# Designing an antibody Fv against an SCP2 domain-containing protein

The binder covers a mostly helical surface of an SCP2 domain-containing protein, where arginine and lysine side chains lie beside exposed hydrophobic ones.

Target sequence: MYPLLSEDWIRQYAEVWKDNTKAIEGTKGLDMIVEMSVSDRDRAPVHIHVNNDGIIDYAGPKLDGKDPKFNLAAPAETWRKVATKEMGVRRAVTGPIKFKGSLATALRHFKGLEAALHQFADVPTDWDA

Starting Fv: VH: QVQLVQSGAEVKKPGASVKVSCKASGYTFTDYHMHWVRQAPGQGLEWMGYINPESGETNYHQNFKDRVTMTRDTSISTAYMELSRLRSDDTAVYYCARSISRDLPLEGIDPWGQGTTVTVSS VL: DIVMSQSPSSLSASVGDRVTITCKSSQSLSDDPDSDLDLAWYQQKPGKSPKLLIYWASVLNSGVPDRFSGSGSGTDFTLTISSLQPEDFATYYCQQGEGGLTFGQGTKLEIK

Numbering runs sequentially along each chain rather than following an antibody scheme. Binder residues are marked heavy or light. Every structure and outcome here is computed, not measured.

## Heavy Glu107Asp, light Leu37Tyr and light Gly100Tyr

Heavy Glu107 forms a salt bridge with target Arg90, light Leu37 lies against target Arg90 and Arg91, and light Gly100 makes no steady contact. Would these substitutions leave predicted binding unaffected?

Result: No, it drops sharply, and the starting design remains the baseline. No reliable complex emerges, so contacts cannot show which substitution is responsible.

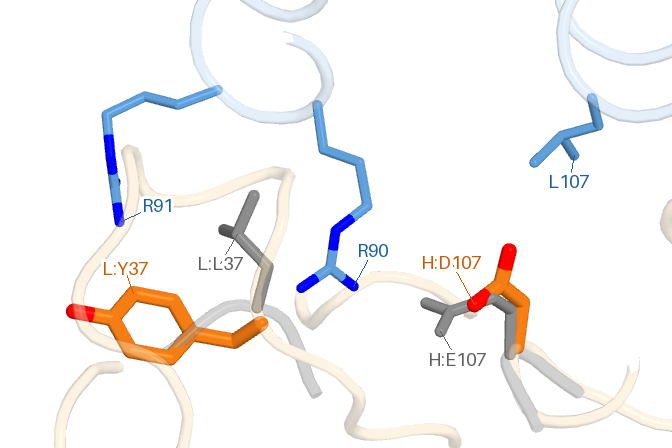
Light Leu37Tyr and heavy Glu107Asp are overlaid near target Arg90, Arg91 and Leu107, with old side chains gray, new ones orange and target residues blue. These views use one predicted model apiece and draw its polar contacts as dashes; only those that persist from model to model count as bonds in the text.

## Heavy Arg102Pro

Heavy Arg102, in CDR-H3, rests against target Arg108. Does proline leave binding intact?

Result: Yes, predicted binding is essentially untouched, and the baseline stays. Proline still meets target Arg108, suggesting that this contact does not require arginine. Light Asp34 gains a hydrogen bond to the backbone of target Gly88.

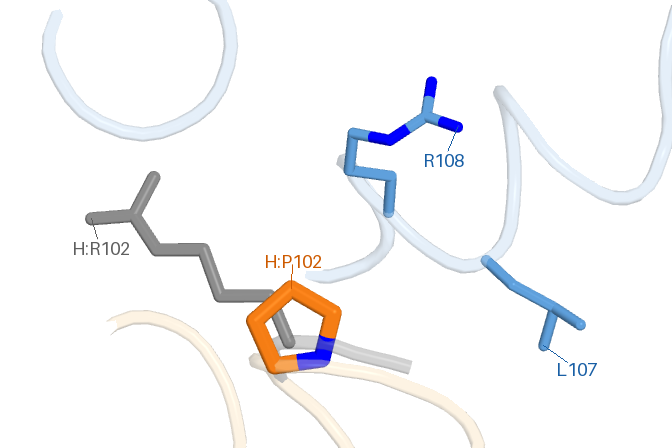
Heavy Arg102Pro appears beside target Leu107 and Arg108.

## Heavy Asn52Asp, heavy Glu107Asp and light Leu37Tyr

Heavy Asn52 has no steady partner, heavy Glu107 pairs with target Arg90, and light Leu37 touches target Arg90 and Arg91. Is this design an upgrade?

Result: No, it is a large predicted downgrade, with no dependable binding position. The two substitutions shared with the first design are suspects, though neither is isolated here.

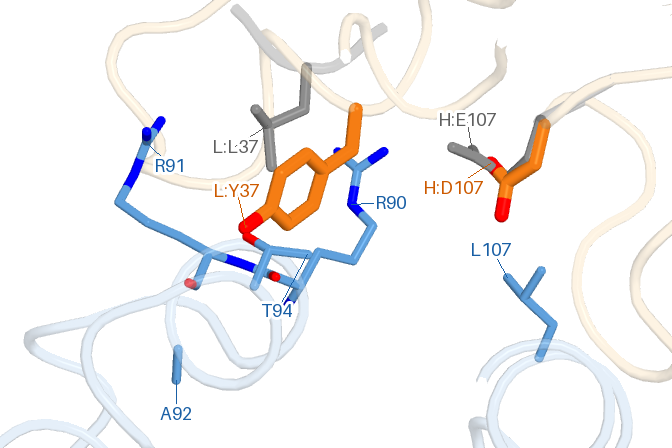
Light Leu37Tyr and heavy Glu107Asp are overlaid near target Arg90, Arg91 and Thr94.

## Heavy Ser55Asn and light Val59Ile

Heavy Ser55, in CDR-H2, makes no lasting contact, while light Val59, in CDR-L2, grazes target Thr94 and Leu103. What verdict does this pair earn?

Result: Unfavourable; modelled binding goes down. Neither new residue steadily touches the target, and the contacts offer little explanation.

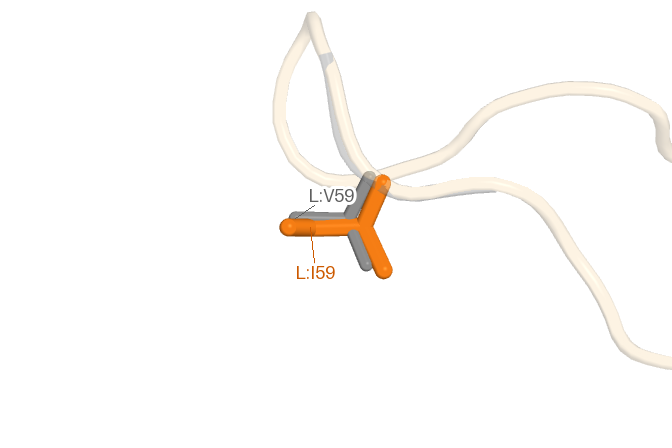
Light Val59Ile is shown with no target residue close enough to draw.

## Heavy Asp103Tyr, heavy Leu104Tyr and light Asp34Ser

Heavy Asp103 hydrogen-bonds to the backbone of target Phe110 and Lys111, and heavy Leu104 leans on that phenylalanine. Light Asp34 forms salt bridges and hydrogen bonds with target Arg90 and Arg91. Is it true that replacing all three leaves binding unaffected?

Result: No, computed binding falls steeply, and the Fv cannot be placed confidently. Removing two carboxylates from a basic site may hurt, as may adding two bulky rings.

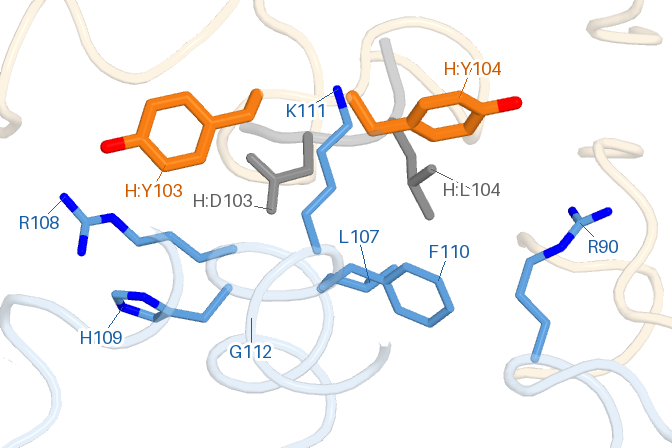
Heavy Asp103Tyr and Leu104Tyr are overlaid near target Phe110 and Lys111.

## Heavy Glu107Asp and light Ser58Leu

Heavy Glu107 pairs with target Arg90, while light Ser58, in CDR-L2, has no steady contact. Do these substitutions leave binding intact?

Result: Yes, and predicted binding improves greatly, making this the new baseline. The shorter aspartate keeps the salt bridge, and leucine adds packing against target Thr94. Either could account for the gain. Heavy Arg102 also now sits close to the like charge of target Arg108.

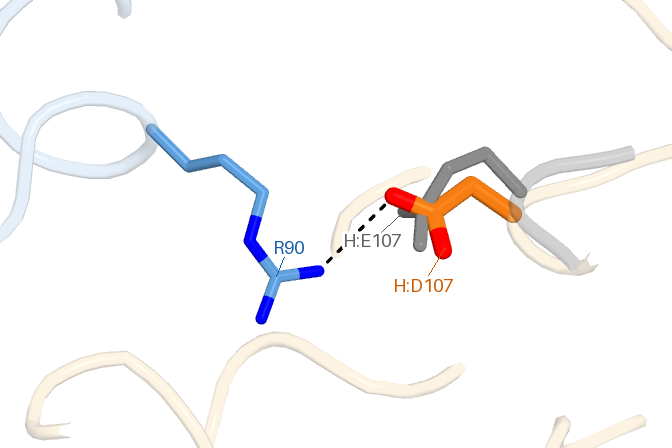
Heavy Glu107Asp appears beside target Arg90.

## Heavy Asp31Asn, light Asp36Glu and light Trp56Tyr

In this baseline, heavy Asp31 forms a salt bridge with target Arg108, and light Asp36 with target Arg91. Light Trp56 spans target Arg90, Val93, Thr94, Leu107 and Phe110. Is the design an upgrade?

Result: No, it is a severe predicted downgrade, without a trustworthy complex. A lost charge, a longer acid or a smaller ring over the hydrophobic patch could each contribute.

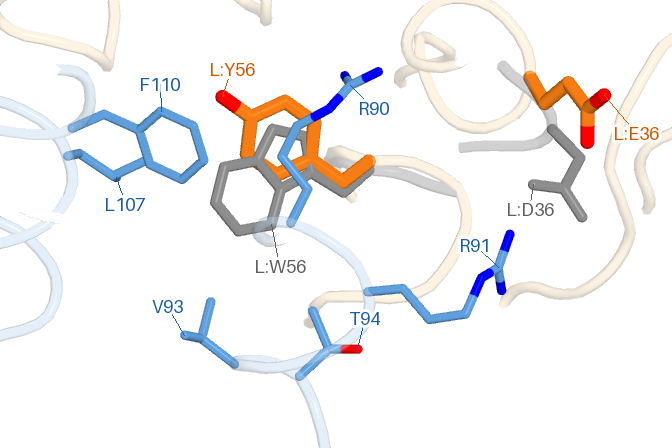
Light Trp56Tyr and Asp36Glu are overlaid near target Arg90, Arg91, Leu107 and Phe110.

## Heavy Asp103Glu and light Leu58Ile

Heavy Asp103 holds the backbone of target Phe110 and Lys111, and light Leu58 sits against target Thr94. What is the verdict on these conservative substitutions?

Result: Unfavourable; expected binding declines. Glutamate keeps the hydrogen bonds and also reaches target His109, but isoleucine only skims target Thr94. The branch nearer its backbone may pack less well, or the longer acid may be strained.

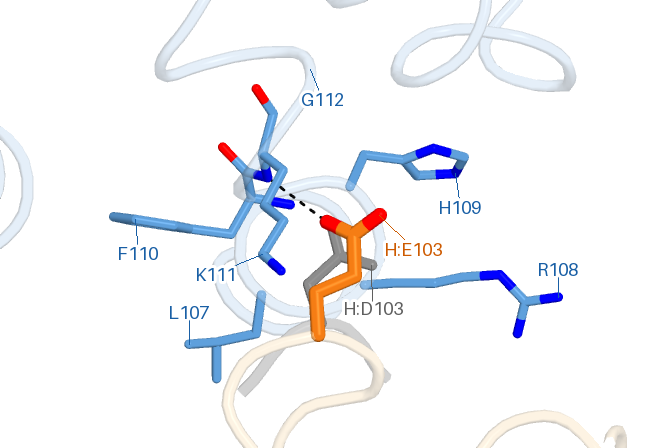
Heavy Asp103Glu appears with target His109, Phe110 and Lys111.

## Heavy Ile100Trp and light Trp56Leu

Heavy Ile100 just brushes target Leu107, whereas light Trp56 covers that residue and the patch around it. Would these substitutions leave binding unaffected?

Result: No, predicted binding drops a long way, and no convincing arrangement is found. Leucine probably cannot replace the broad indole ring, and the new heavy-chain tryptophan may crowd the interface.

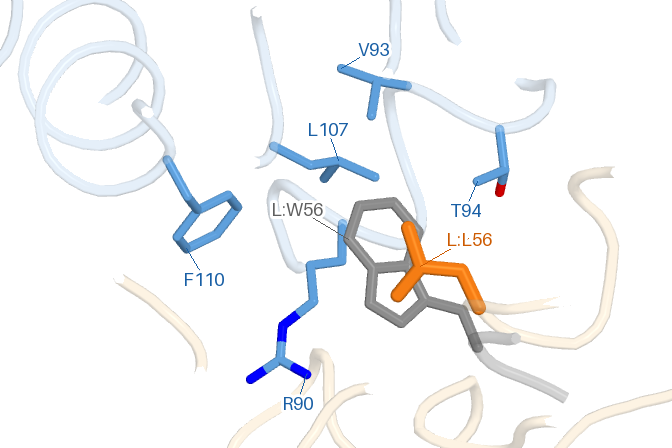
Light Trp56Leu appears with target Arg90, Val93, Thr94, Leu107 and Phe110.

## Light Leu37Tyr

Light Leu37, in CDR-L1, lies against target Arg90 and Arg91. Does tyrosine alone leave binding intact?

Result: No, it impairs modelled binding. Tyrosine touches only target Arg91, which loses its salt bridges to light Asp34 and Asp36. Target Arg90 trades a hydrogen bond with light Asp34 for a salt bridge and gains packing from heavy Leu104. The larger ring seems to disturb the charged network, which may also help explain the earlier designs containing it.

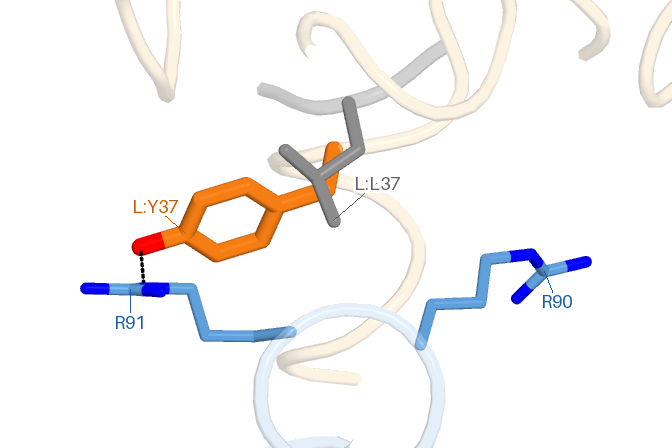
Light Leu37Tyr appears beside target Arg90 and Arg91.

## Light Leu37Gln

Glutamine offers a polar alternative to the leucine that meets target Arg90 and Arg91. Is it an upgrade over the baseline?

Result: No, it is a major computed downgrade, leaving the Fv's placement uncertain. Together with the tyrosine result, this suggests that a compact, nonpolar side chain best fits the arginines' hydrocarbon stems.

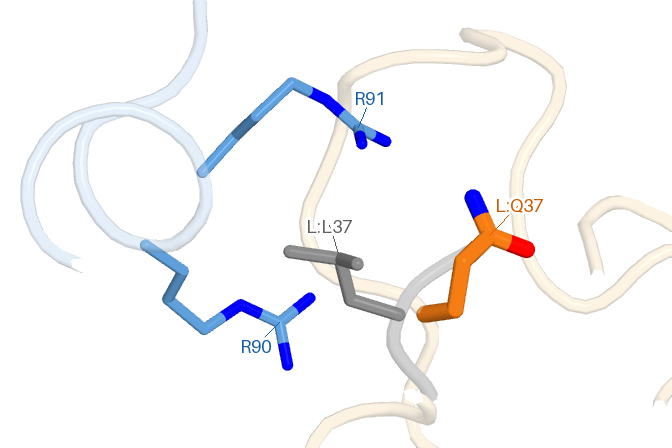
Light Leu37Gln is overlaid near target Arg90 and Arg91.

## Heavy Ile100Val, light Asp34Pro and light Tyr55Trp

Heavy Ile100 grazes target Leu107, and light Tyr55, a framework residue, presses against it. Light Asp34 hydrogen-bonds to the target backbone from Gly88 to Arg91 and pairs with the latter's charge. What verdict would you give this design?

Result: Unfavourable; predicted binding weakens. Tryptophan keeps the contact with target Leu107, but valine and proline make none steadily, and light Asp38 loses its salt bridge to target Arg90. Proline has neither a carboxylate nor a backbone NH, so lost hydrogen bonds are a plausible cause.

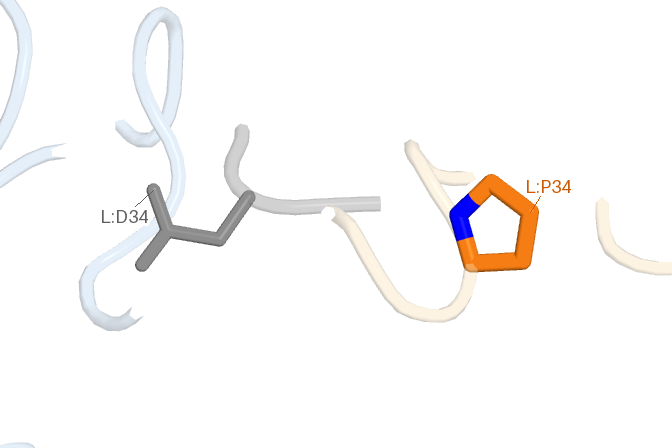
Light Asp34Pro is shown with no target residue near enough to draw.

## Heavy Arg102Pro on the current baseline

Heavy Arg102 now lies against target Arg108 and hydrogen-bonds to its backbone, with their positive charges close together. Is it true that proline would leave binding unaffected here?

Result: No, predicted binding rises, and this design becomes the baseline. Proline retains the packing, although light Trp56 loses touch with target Val93. Relief of repulsion would explain the different outcomes, since the charges are not as close in the starting design, where this substitution is neutral.

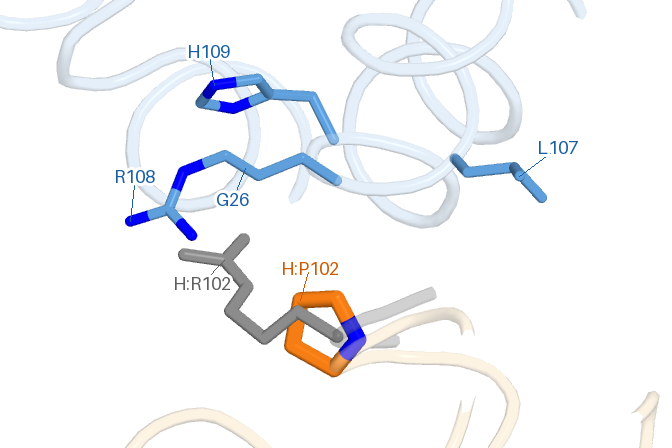
Heavy Arg102Pro appears with target Leu107, Arg108 and His109.

## Heavy Leu106Asn and light Leu37Tyr

Heavy Leu106, in CDR-H3, has no steady target partner, while light Leu37 still meets target Arg90 and Arg91. Does this pair leave binding intact?

Result: No, it badly impairs computed binding, and no reliable complex emerges. Tyrosine is the likelier cause, given its effect alone.

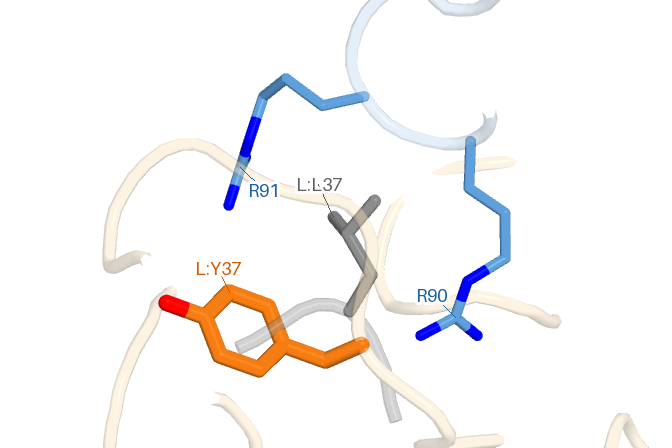
Light Leu37Tyr is overlaid near target Arg90 and Arg91.

## Heavy Leu106Asn, light Asp34Glu and light Asp38Asn

Heavy Leu106 makes no lasting contact. Light Asp34 hydrogen-bonds along the target backbone from Gly88 to Arg91, and both it and light Asp38 form salt bridges with target Arg90. Is this design an upgrade?

Result: Yes, it is a predicted upgrade and becomes the baseline. Light Glu34 keeps a hydrogen bond from its own backbone to target Arg90 but approaches the like charge of target Glu114. Light Asn38 rests against target Arg90, and heavy Asn106 has no steady partner. Light Pro33 gains packing with target Glu86 and light Val59 with target Leu103, while light Trp56, Leu58 and Val59 all lose target Thr94. These contacts do not readily explain the gain.

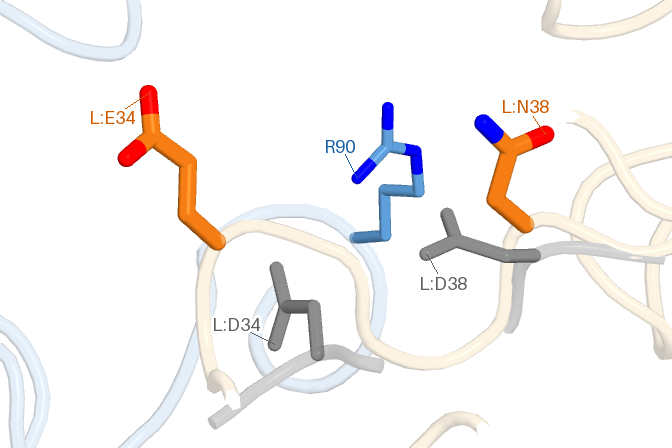
Light Asp34Glu and Asp38Asn appear beside target Arg90.

## The resulting Fv

The best design overall carries heavy Arg102Pro, Leu106Asn and Glu107Asp with light Asp34Glu, Asp38Asn and Ser58Leu. It is predicted to bind far better than the start, with a confidently modelled interface.

Final sequence: VH: QVQLVQSGAEVKKPGASVKVSCKASGYTFTDYHMHWVRQAPGQGLEWMGYINPESGETNYHQNFKDRVTMTRDTSISTAYMELSRLRSDDTAVYYCARSISPDLPNDGIDPWGQGTTVTVSS VL: DIVMSQSPSSLSASVGDRVTITCKSSQSLSDDPESDLNLAWYQQKPGKSPKLLIYWALVLNSGVPDRFSGSGSGTDFTLTISSLQPEDFATYYCQQGEGGLTFGQGTKLEIK

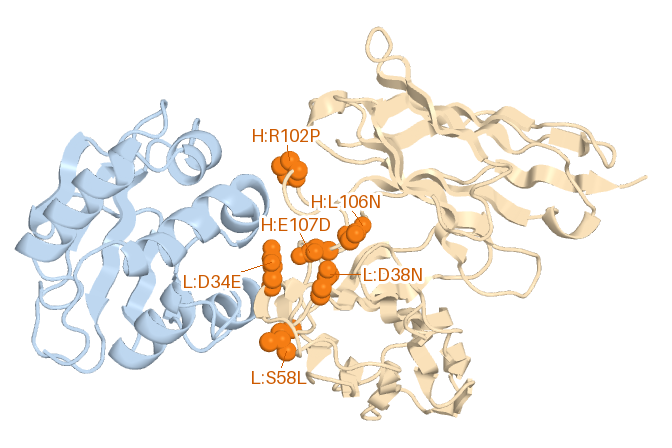
The whole final complex shows the target in pale blue, the binder in pale orange and side chains that differ from the start as orange spheres.

## What does this target want from a binder?

Around target Arg90 and Arg91, the predictions favour acids combined with nonpolar packing: heavy Asp107 and light Asp36 supply salt bridges, while light Leu37 lies against both arginines. Not every salt bridge appears necessary, since light Glu34 and Asn38 are accepted together without them.

At target Leu107 and Phe110, they favour broad hydrophobic cover from light Trp56, supported by light Tyr55, heavy Ile100 and heavy Leu104. The short polar side chains of heavy Ser101 and Asp103 suit the exposed target backbone, and uncharged heavy Pro102 suits target Arg108.

The clearest things to avoid are tyrosine and glutamine at light position 37. Smaller residues at light 56, proline or serine at light 34, and larger residues at heavy 103 also look unfavourable, though that evidence comes only from combined substitutions.